Editing a nanobody against an Aeromonas WYL domain-containing protein

The target is a WYL domain-containing protein from Aeromonas, possibly just one domain of it: MDVLAAICRAIHTKHPVAIRYHSMSSGKSERVIVPFTLIDTGLRWHVRDFDRKSSEFRDFVIMRIEALTLLDEDLKANERPDKDIQWTASLS

The starting nanobody, numbered straight along the chain like the target: QVQLQESGGGLVQAGGSLRLSCAASGNISSNDPMGWYRQAPGKEREFVAGIRRGRTNYADSVKGRFTISRDNAKNTVYLQMNSLKPEDTAVYYCAAYSMLDLRNYWGQGTQVTVSS

Predicted complex (target, then binder):
């Protein structure tokens, strides 16, 4: 499955996603993220999401996502993009 | 690392004005987004106002009454609150996103109470 396409689908359908992620500093980890937008940094694509593992809004590099499963789960209030100052301060 | 220190909260009569301040230190620049959220008892934390690179946006409930501004020299964000209403009563939190850290940071909150 194309990871970028699957992330786009998760954003559009508002689903959490279970991923395996390769961090350069901490190695591979499994986590559930709630993605809500993509960011083109010019060099690589990032996804902006709520990361359930750290309970924070985070950027993850798309190319470092190794596996992905969409989850049929509801989003929580604290996971919505209106709780993310990076997102809300950019709406104008 | 970013530290956010809020000040300026207090008790004010309806129709009055209050100015909140949030001083930021650490890995934050004048181009990084900053803003204000608020939370009343029993309610979700909600967006109030944000500023990024001189551009501002506001929640509909505060447009025309609240003004966000930033002093880049002091790395401080302000919320001028005019025409205050009892429903503005909440804990107000400063928030910022650090592009260097790729993380959000929150202040401790400051109480604003608007009496009728």
């Amino acid at each position: 499955m194309d990871v970028l396409a699957a992330i786009c689908r998760a954003i559009h359908t508002k689903h959490p996603v279970a991923i395996r992620y390769h961090s350069m500093s901490s190695g591979k980890s499994e986590r559930v993220i709630v993605p809500f937008t993509l960011i083109d940094t010019g060099l690589r694509w990032h996804v902006r999401d709520f990361d359930r593992k750290s309970s924070e809004f985070r950027d993850f590099v798309i190319m470092r996502i190794e596996a992905l499963t969409l989850l049929d789960e509801d989003l929580k209030a604290n996971e919505r993009p209106d709780k993310d100052i990076q997102w809300t301060a950019s709406l104008s | 690392q970013v530290q956010l220190q809020e000040s300026g909260g207090g008790l004010v009569q309806a129709g009055g004005s209050l100015r909140l301040s949030c001083a930021a230190s650490g890995n934050i620049s004048s181009n990084d987004p900053m803003g204000w959220y608020r939370q009343a008892p029993g309610k979700e934390r909600e967006f109030v106002a944000g500023i990024r690179r001189g551009r501002t946006n506001y929640a509909d409930s505060v447009k025309g009454r609240f003004t966000i501004s930033r002093d880049n020299a002091k790395n401080t964000v302000y919320l001028q609150m005019n025409s205050l209403k009892p429903e503005d009563t909440a804990v107000y939190y400063c928030a910022a996103y650090s592009m260097l850290d790729l993380r959000n940071y929150w202040g401790q909150g400051t109480q604003v109470t608007v009496s009728s």

Every structure and outcome here is a computed prediction, and no binding was measured.

The first variant makes R52T and N57Y in CDR2. The binder's Arg52 hydrogen bonds to target Ser90, and its Asn57 to the backbone of target Thr88. The variant is predicted to bind far more weakly, with no reliable placement on the target. Threonine may be too short and tyrosine too bulky to keep those bonds. The starting design remains the running best.

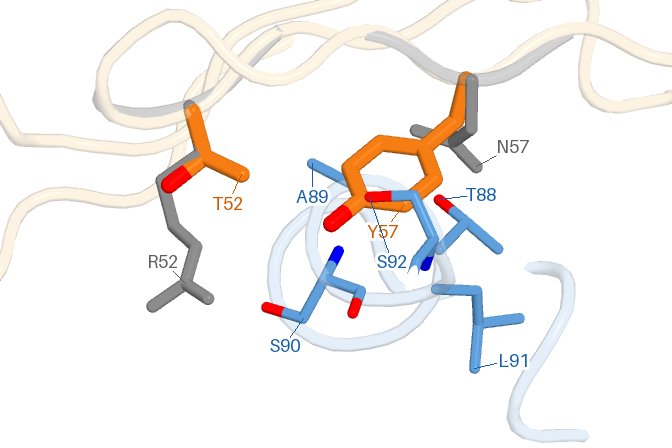
N57Y and R52T overlaid on the earlier pose near target Thr88 and Ser90, with old side chains gray, new ones orange and the target blue. In every panel, a dashed line is a polar contact in that particular model; the discussion ignores those that don't recur across predictions.

In CDR3, L102R replaces a leucine that grazes target Arg48, Phe57 and Asp59, while N104K replaces an asparagine that hydrogen bonds to target Arg48 and Asp84. The pair scores far below the running best and is dropped. Its pose is uncertain, but two new positive charges beside Arg48 could well be repelled.

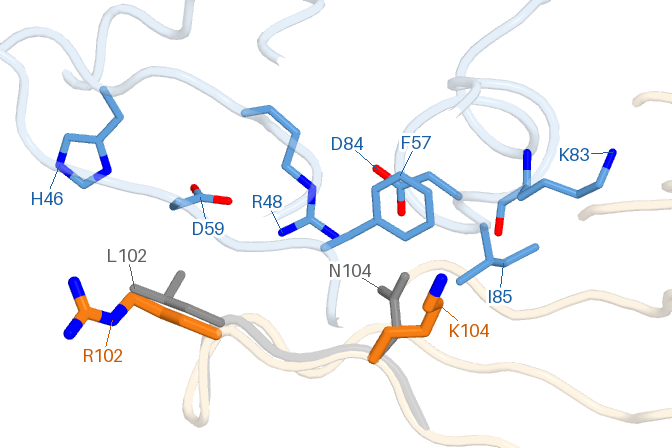
N104K and L102R laid onto the earlier pose, near target Arg48, Asp59 and Asp84.

Y97F and N104Y alter two CDR3 neighbors of target Arg48: Tyr97, which rests against it and target Gln86, and the hydrogen-bonding Asn104. Together they are expected to reduce affinity sharply, and no dependable complex emerges. Phenylalanine removes only a hydroxyl, so the more obvious suspect is the large ring replacing a compact amide at 104.

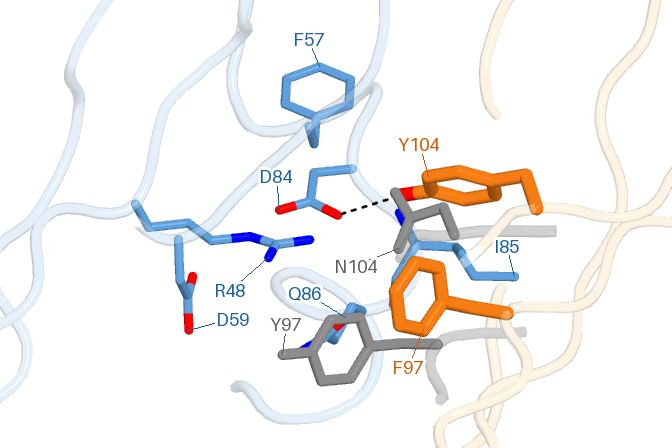
N104Y and Y97F with target Arg48, Asp84 and Gln86.

Next come G35R in CDR1, where glycine brushes target Ile85, and L102I, at the leucine lightly touching target Arg48, Phe57 and Asp59. This variant ranks much lower, and its position on the target is unresolved. Glycine has no side chain, so a long, charged arginine may find no room beside Ile85.

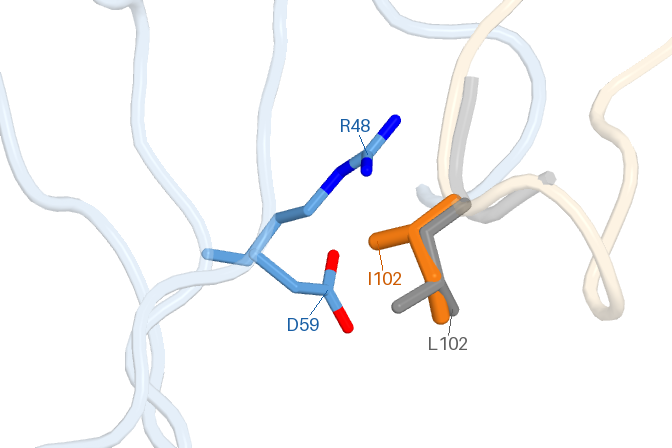
L102I superimposed on the earlier pose beside target Arg48 and Asp59.

I51L in CDR2 and A96S in CDR3 change residues that only skim the target, at Ala89 and Ile85 respectively. The edits are predicted to weaken binding greatly and leave no convincing pose. Such faint contacts do not explain the loss.

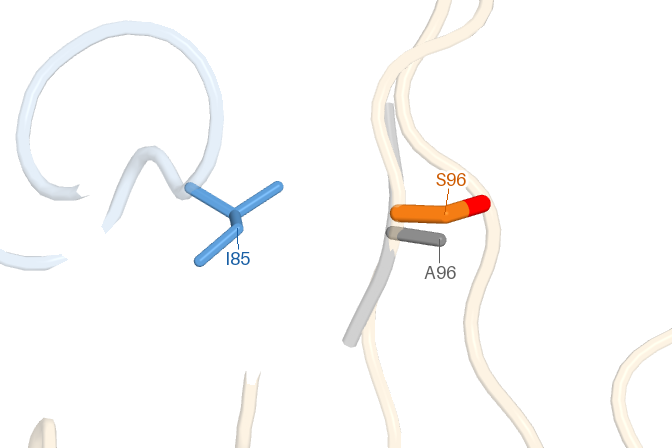
A96S next to target Ile85.

G50H adds a ring in CDR2 where glycine just reaches target Ala89, and Y97L removes the ring lying against target Arg48 and Gln86. The variant scores far below the running best, without a settled binding mode. Histidine might crowd the target, or leucine might be a poor substitute for tyrosine's flat face.

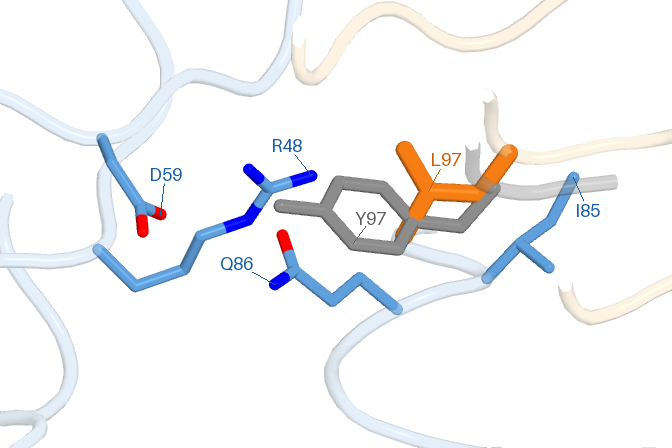
Y97L near target Arg48 and Gln86.

A96V and Y97W enlarge adjacent CDR3 residues, the alanine marginally touching target Ile85 and the tyrosine contacting target Arg48 and Gln86. The result is predicted to bind much more weakly. Its contacts cannot be trusted, but this stretch may have little tolerance for extra bulk.

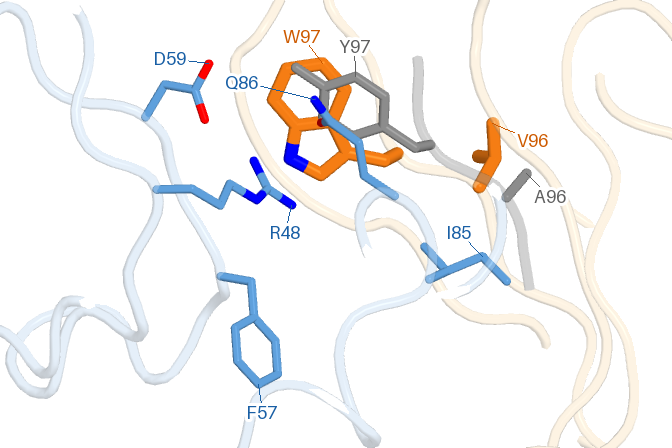
Y97W and A96V with target Arg48, Ile85 and Gln86.

N57T shortens the residue bonded to the backbone of target Thr88, and A96M lengthens the one at the edge of target Ile85. A large drop in affinity is expected, and no clear pose forms. Threonine is polar but may lack asparagine's reach. Methionine could equally be responsible, since each variant that changes Ala96 has fared badly.

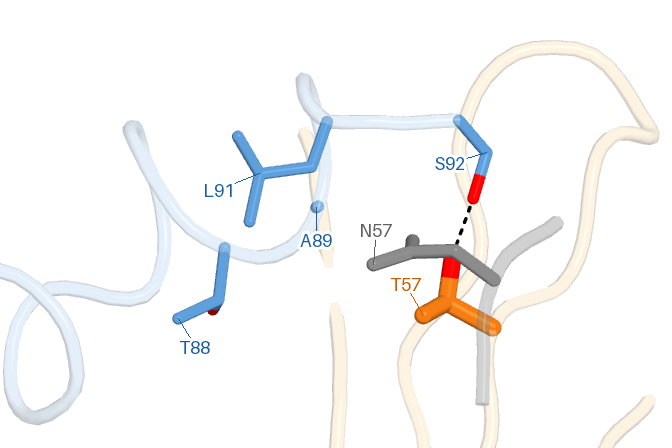
N57T beside target Thr88, Ala89 and Leu91.

G35K and Y97K put lysines in place of the glycine near target Ile85 and the tyrosine against target Arg48 and Gln86. The variant ranks far lower and cannot be placed with confidence, so the starting design still stands. One lysine would sit by a hydrophobic side chain and the other by a like charge, both plausibly costly.

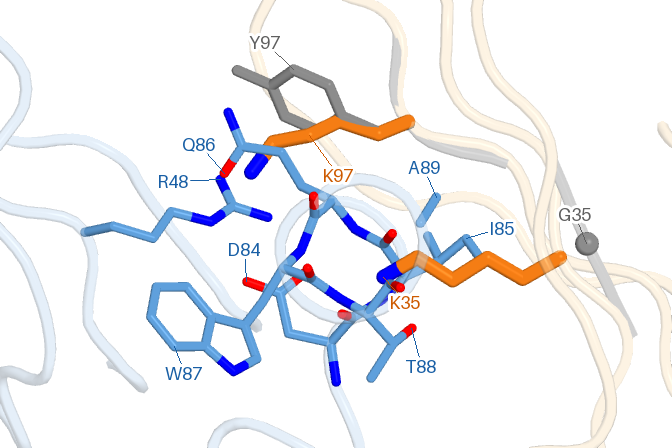
Y97K and G35K on the earlier pose, near target Arg48, Ile85 and Gln86.

Y97F returns with N104H, again changing the tyrosine on target Arg48 and Gln86 and the asparagine bonded to target Arg48 and Asp84. The pair is predicted to weaken binding severely, with no trustworthy pose. Histidine can hydrogen bond, though perhaps not with the geometry of an amide. Both Y97F variants also lose Asn104, so phenylalanine's own effect is unknown.

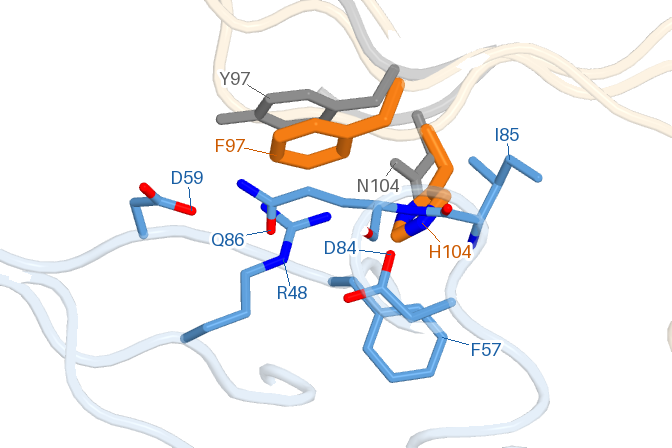
N104H and Y97F overlaid on the earlier pose, with target Arg48, Asp84 and Gln86.

R55F changes a CDR2 arginine that hardly meets target Ser92, and A95M changes a CDR3 alanine nestled against target Ile85. This variant scores well below the running best, and its docking is unreliable. If alanine already fills the space beside Ile85, methionine would push the two surfaces apart.

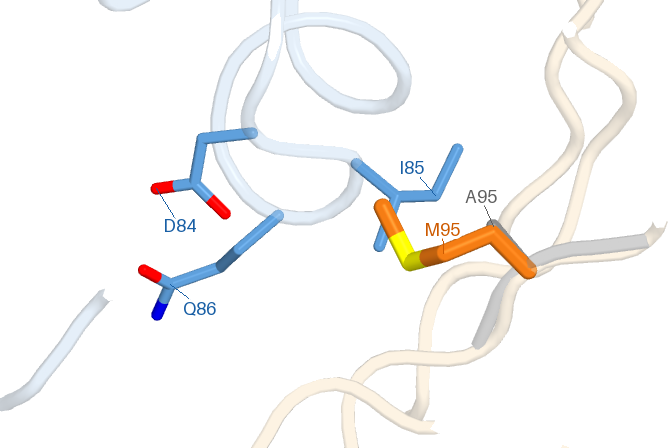
A95M laid onto the earlier pose beside target Ile85.

The next variant combines N31D in CDR1 with D101T and L102Y in CDR3. Neither Asn31 nor Asp101 has a steady target contact, and Leu102 only grazes target Arg48, Phe57 and Asp59. The variant is predicted to bind more tightly and becomes the running best, carrying all three edits forward. Tyr102 now packs against target His46 and Asp59, and its backbone hydrogen bonds to target Arg48. A broad ring with a polar tip may suit this polar strand surface better than leucine, isoleucine or arginine. Asp31 and Thr101 still make no lasting contact, but they could act indirectly, so the gain belongs to the set.

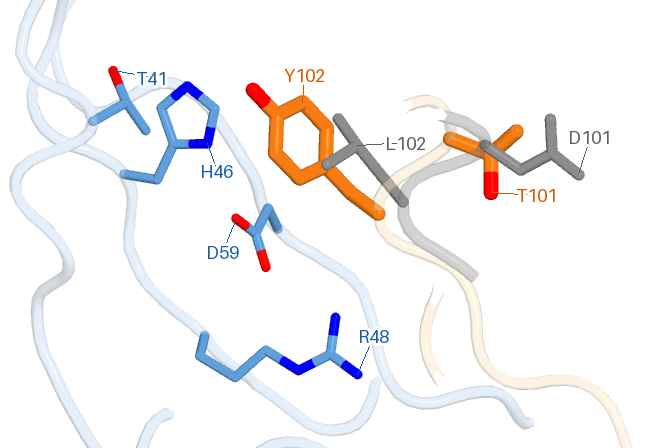
L102Y and D101T with target His46, Arg48 and Asp59.

On this background come G50P, R55Y and R103N. Gly50 lightly touches target Ile85 and Ala89, and Arg55 skims target Ser92. In CDR3, Arg103 forms a salt bridge with target Glu56 and lies against target Arg58, despite their like charges. The variant ranks far lower, lacks a credible pose and is discarded. Neutral asparagine cannot keep the salt bridge, and proline may distort the strand leading into CDR2.

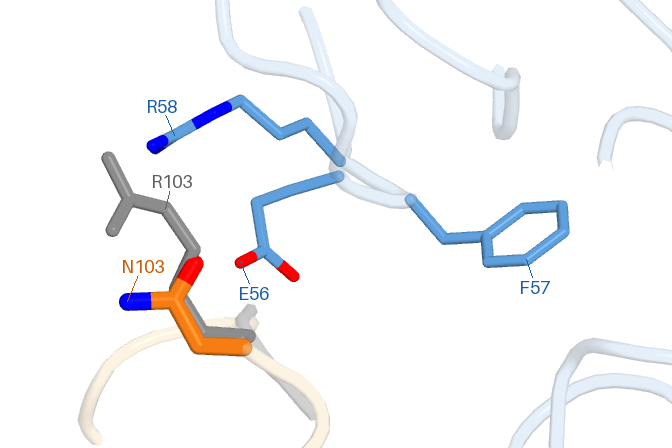
R103N near target Glu56, Phe57 and Arg58.

R52K and Y97H change the arginine bonded to target Ser90 and the tyrosine resting on target Arg48 and Gln86. They are expected to enhance affinity, and both join the running best. Lys52 keeps the bond to Ser90, probably because it is still a long hydrogen bond donor. His97 stays against Gln86 and now hydrogen bonds to Arg48. An uncharged histidine offers a small, flat ring with a nitrogen that can accept a bond from arginine. That is a plausible source of the gain, although neither edit is tested alone.

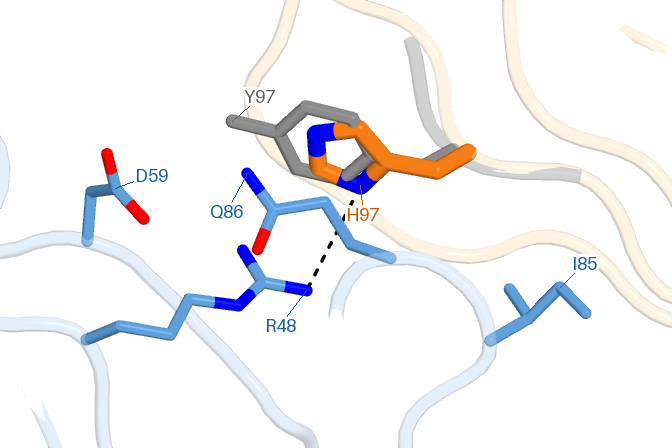
Y97H with target Arg48 and Gln86.

N57F is then paired with R103N. Binder Asn57 bonds to the backbone of target Thr88 and now also leans on target Leu91, while Arg103 still pairs with target Glu56 beside Arg58. The variant is predicted to bind far more weakly and is set aside, its pose undetermined. Phenylalanine might suit Leu91, but its side chain cannot hydrogen bond. Any relief from repulsion with Arg58 appears insufficient to offset losing both that bond and the salt bridge.

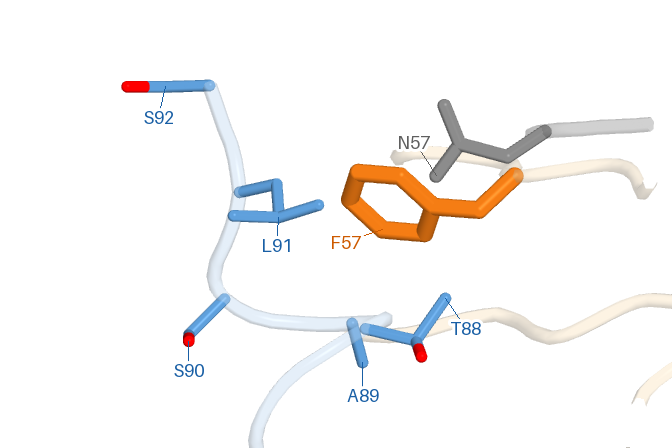
N57F beside target Thr88 and Leu91.

K52L and H97T replace the lysine bonded to target Ser90 and the histidine that engages target Arg48 and Gln86. They score far below the running best, with no well-defined complex. Leucine has no polar group to offer Ser90, and threonine may be too short to reach Arg48.

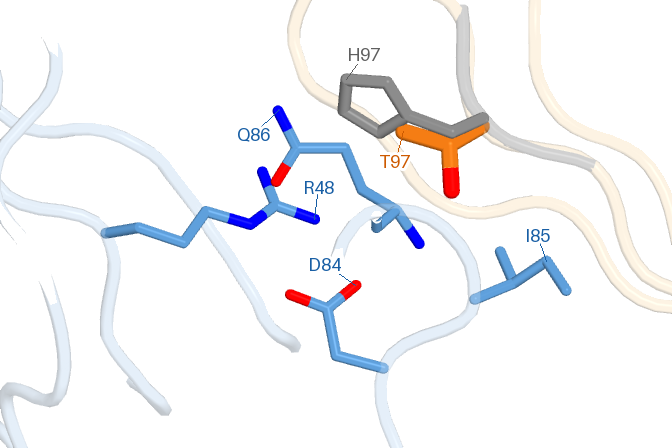
H97T superimposed on the earlier pose, near target Arg48 and Gln86.

I51M alters the isoleucine at the fringe of target Ala89. It comes with N104K, at the asparagine that bonds to target Arg48 and Asp84 and here also packs against target Ile85. The edits are expected to reduce affinity greatly, and the binder finds no reliable position. Lysine could pair with Asp84, but unlike an amide it cannot accept a hydrogen bond from Arg48.

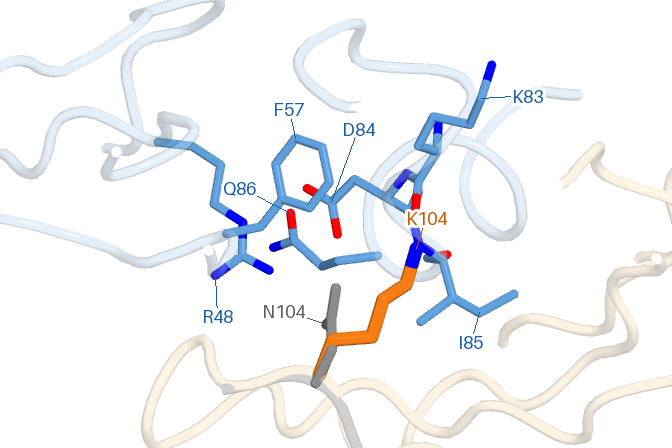
N104K on the earlier pose, with target Arg48, Asp84 and Ile85.

P33I and G35I in CDR1 accompany another N104K. Pro33 faintly touches target Ile85, Gln86 and Ala89, Gly35 brushes Ile85, and Asn104 links target Arg48 and Asp84. The variant ranks much lower and gives no usable pose. Losing Asn104 may be enough to explain this. Isoleucine also joins arginine and lysine in failing variants at 35, which hints that size matters there even without charge.

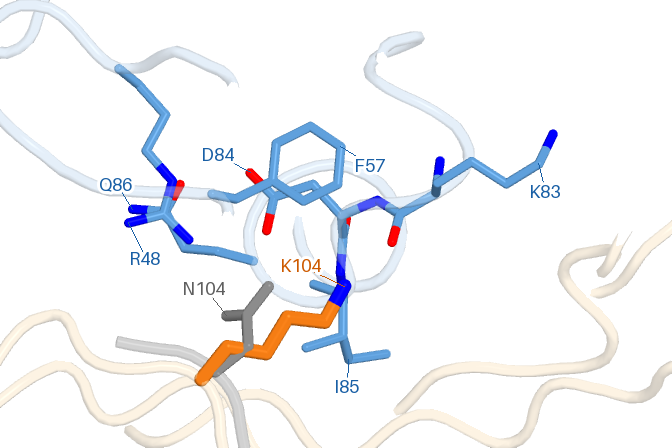
N104K overlaid on the earlier pose, among target Arg48, Lys83, Asp84 and Ile85.

H97N and N104V change two residues whose side chains bond to target Arg48, with His97 also touching target Gln86 and Asn104 meeting target Asp84 and Ile85. The pair is predicted to weaken binding sharply, leaving the pose in doubt and the running best unchanged. Valine could pack against Ile85 but gives up the side-chain hydrogen bonds, and asparagine at 97 lacks the ring.

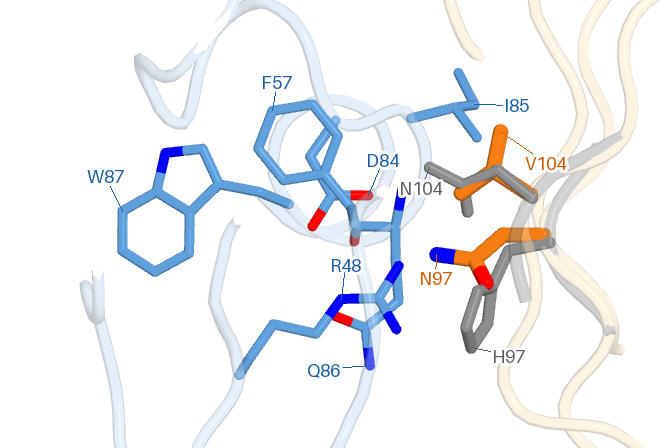
N104V and H97N laid onto the earlier pose, near target Arg48, Asp84 and Gln86.

The best design overall carries N31D, R52K, Y97H, D101T and L102Y. It ranks far above the start, though its predicted interface is only moderately confident.

Its sequence is: QVQLQESGGGLVQAGGSLRLSCAASGNISSDDPMGWYRQAPGKEREFVAGIKRGRTNYADSVKGRFTISRDNAKNTVYLQMNSLKPEDTAVYYCAAHSMLTYRNYWGQGTQVTVSS

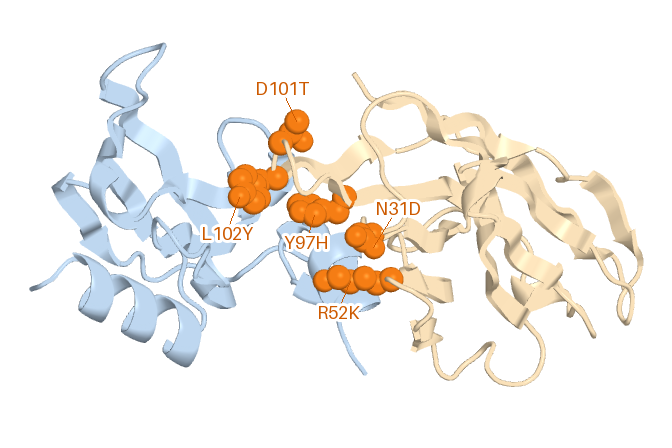
The whole final complex, with the target pale blue, the binder pale orange and side chains that differ from the start as orange spheres.

For this target, the predictions favor a CDR3 that surrounds target Arg48 with hydrogen bond partners: a small polar ring at 97, the backbone of a tyrosine at 102 whose ring lies on target His46 and Asp59, and an asparagine at 104 that also reaches target Asp84. They favor keeping binder Arg103 opposite target Glu56. In CDR2, they favor a long donor such as lysine at 52 for target Ser90, and asparagine at 57 for the backbone of target Thr88.

The unedited framework also carries part of the modelled interface. Binder Tyr37 packs on target Lys83 and Ile85 and hydrogen bonds to Thr88 and the backbone of Asp82 and Ile85. Binder Phe47 lies against target Thr88, and binder Glu44 forms a salt bridge with target Lys83.

The predictions argue against enlarging the binder's small residues near target Ile85 and Ala89 (Gly35, Gly50, Ala95 and Ala96), adding positive charge beside target Arg48, or replacing binder Asn57, Arg103 or Asn104. Every variant combines edits, so these preferences are inferred from patterns and no single edit's effect is established.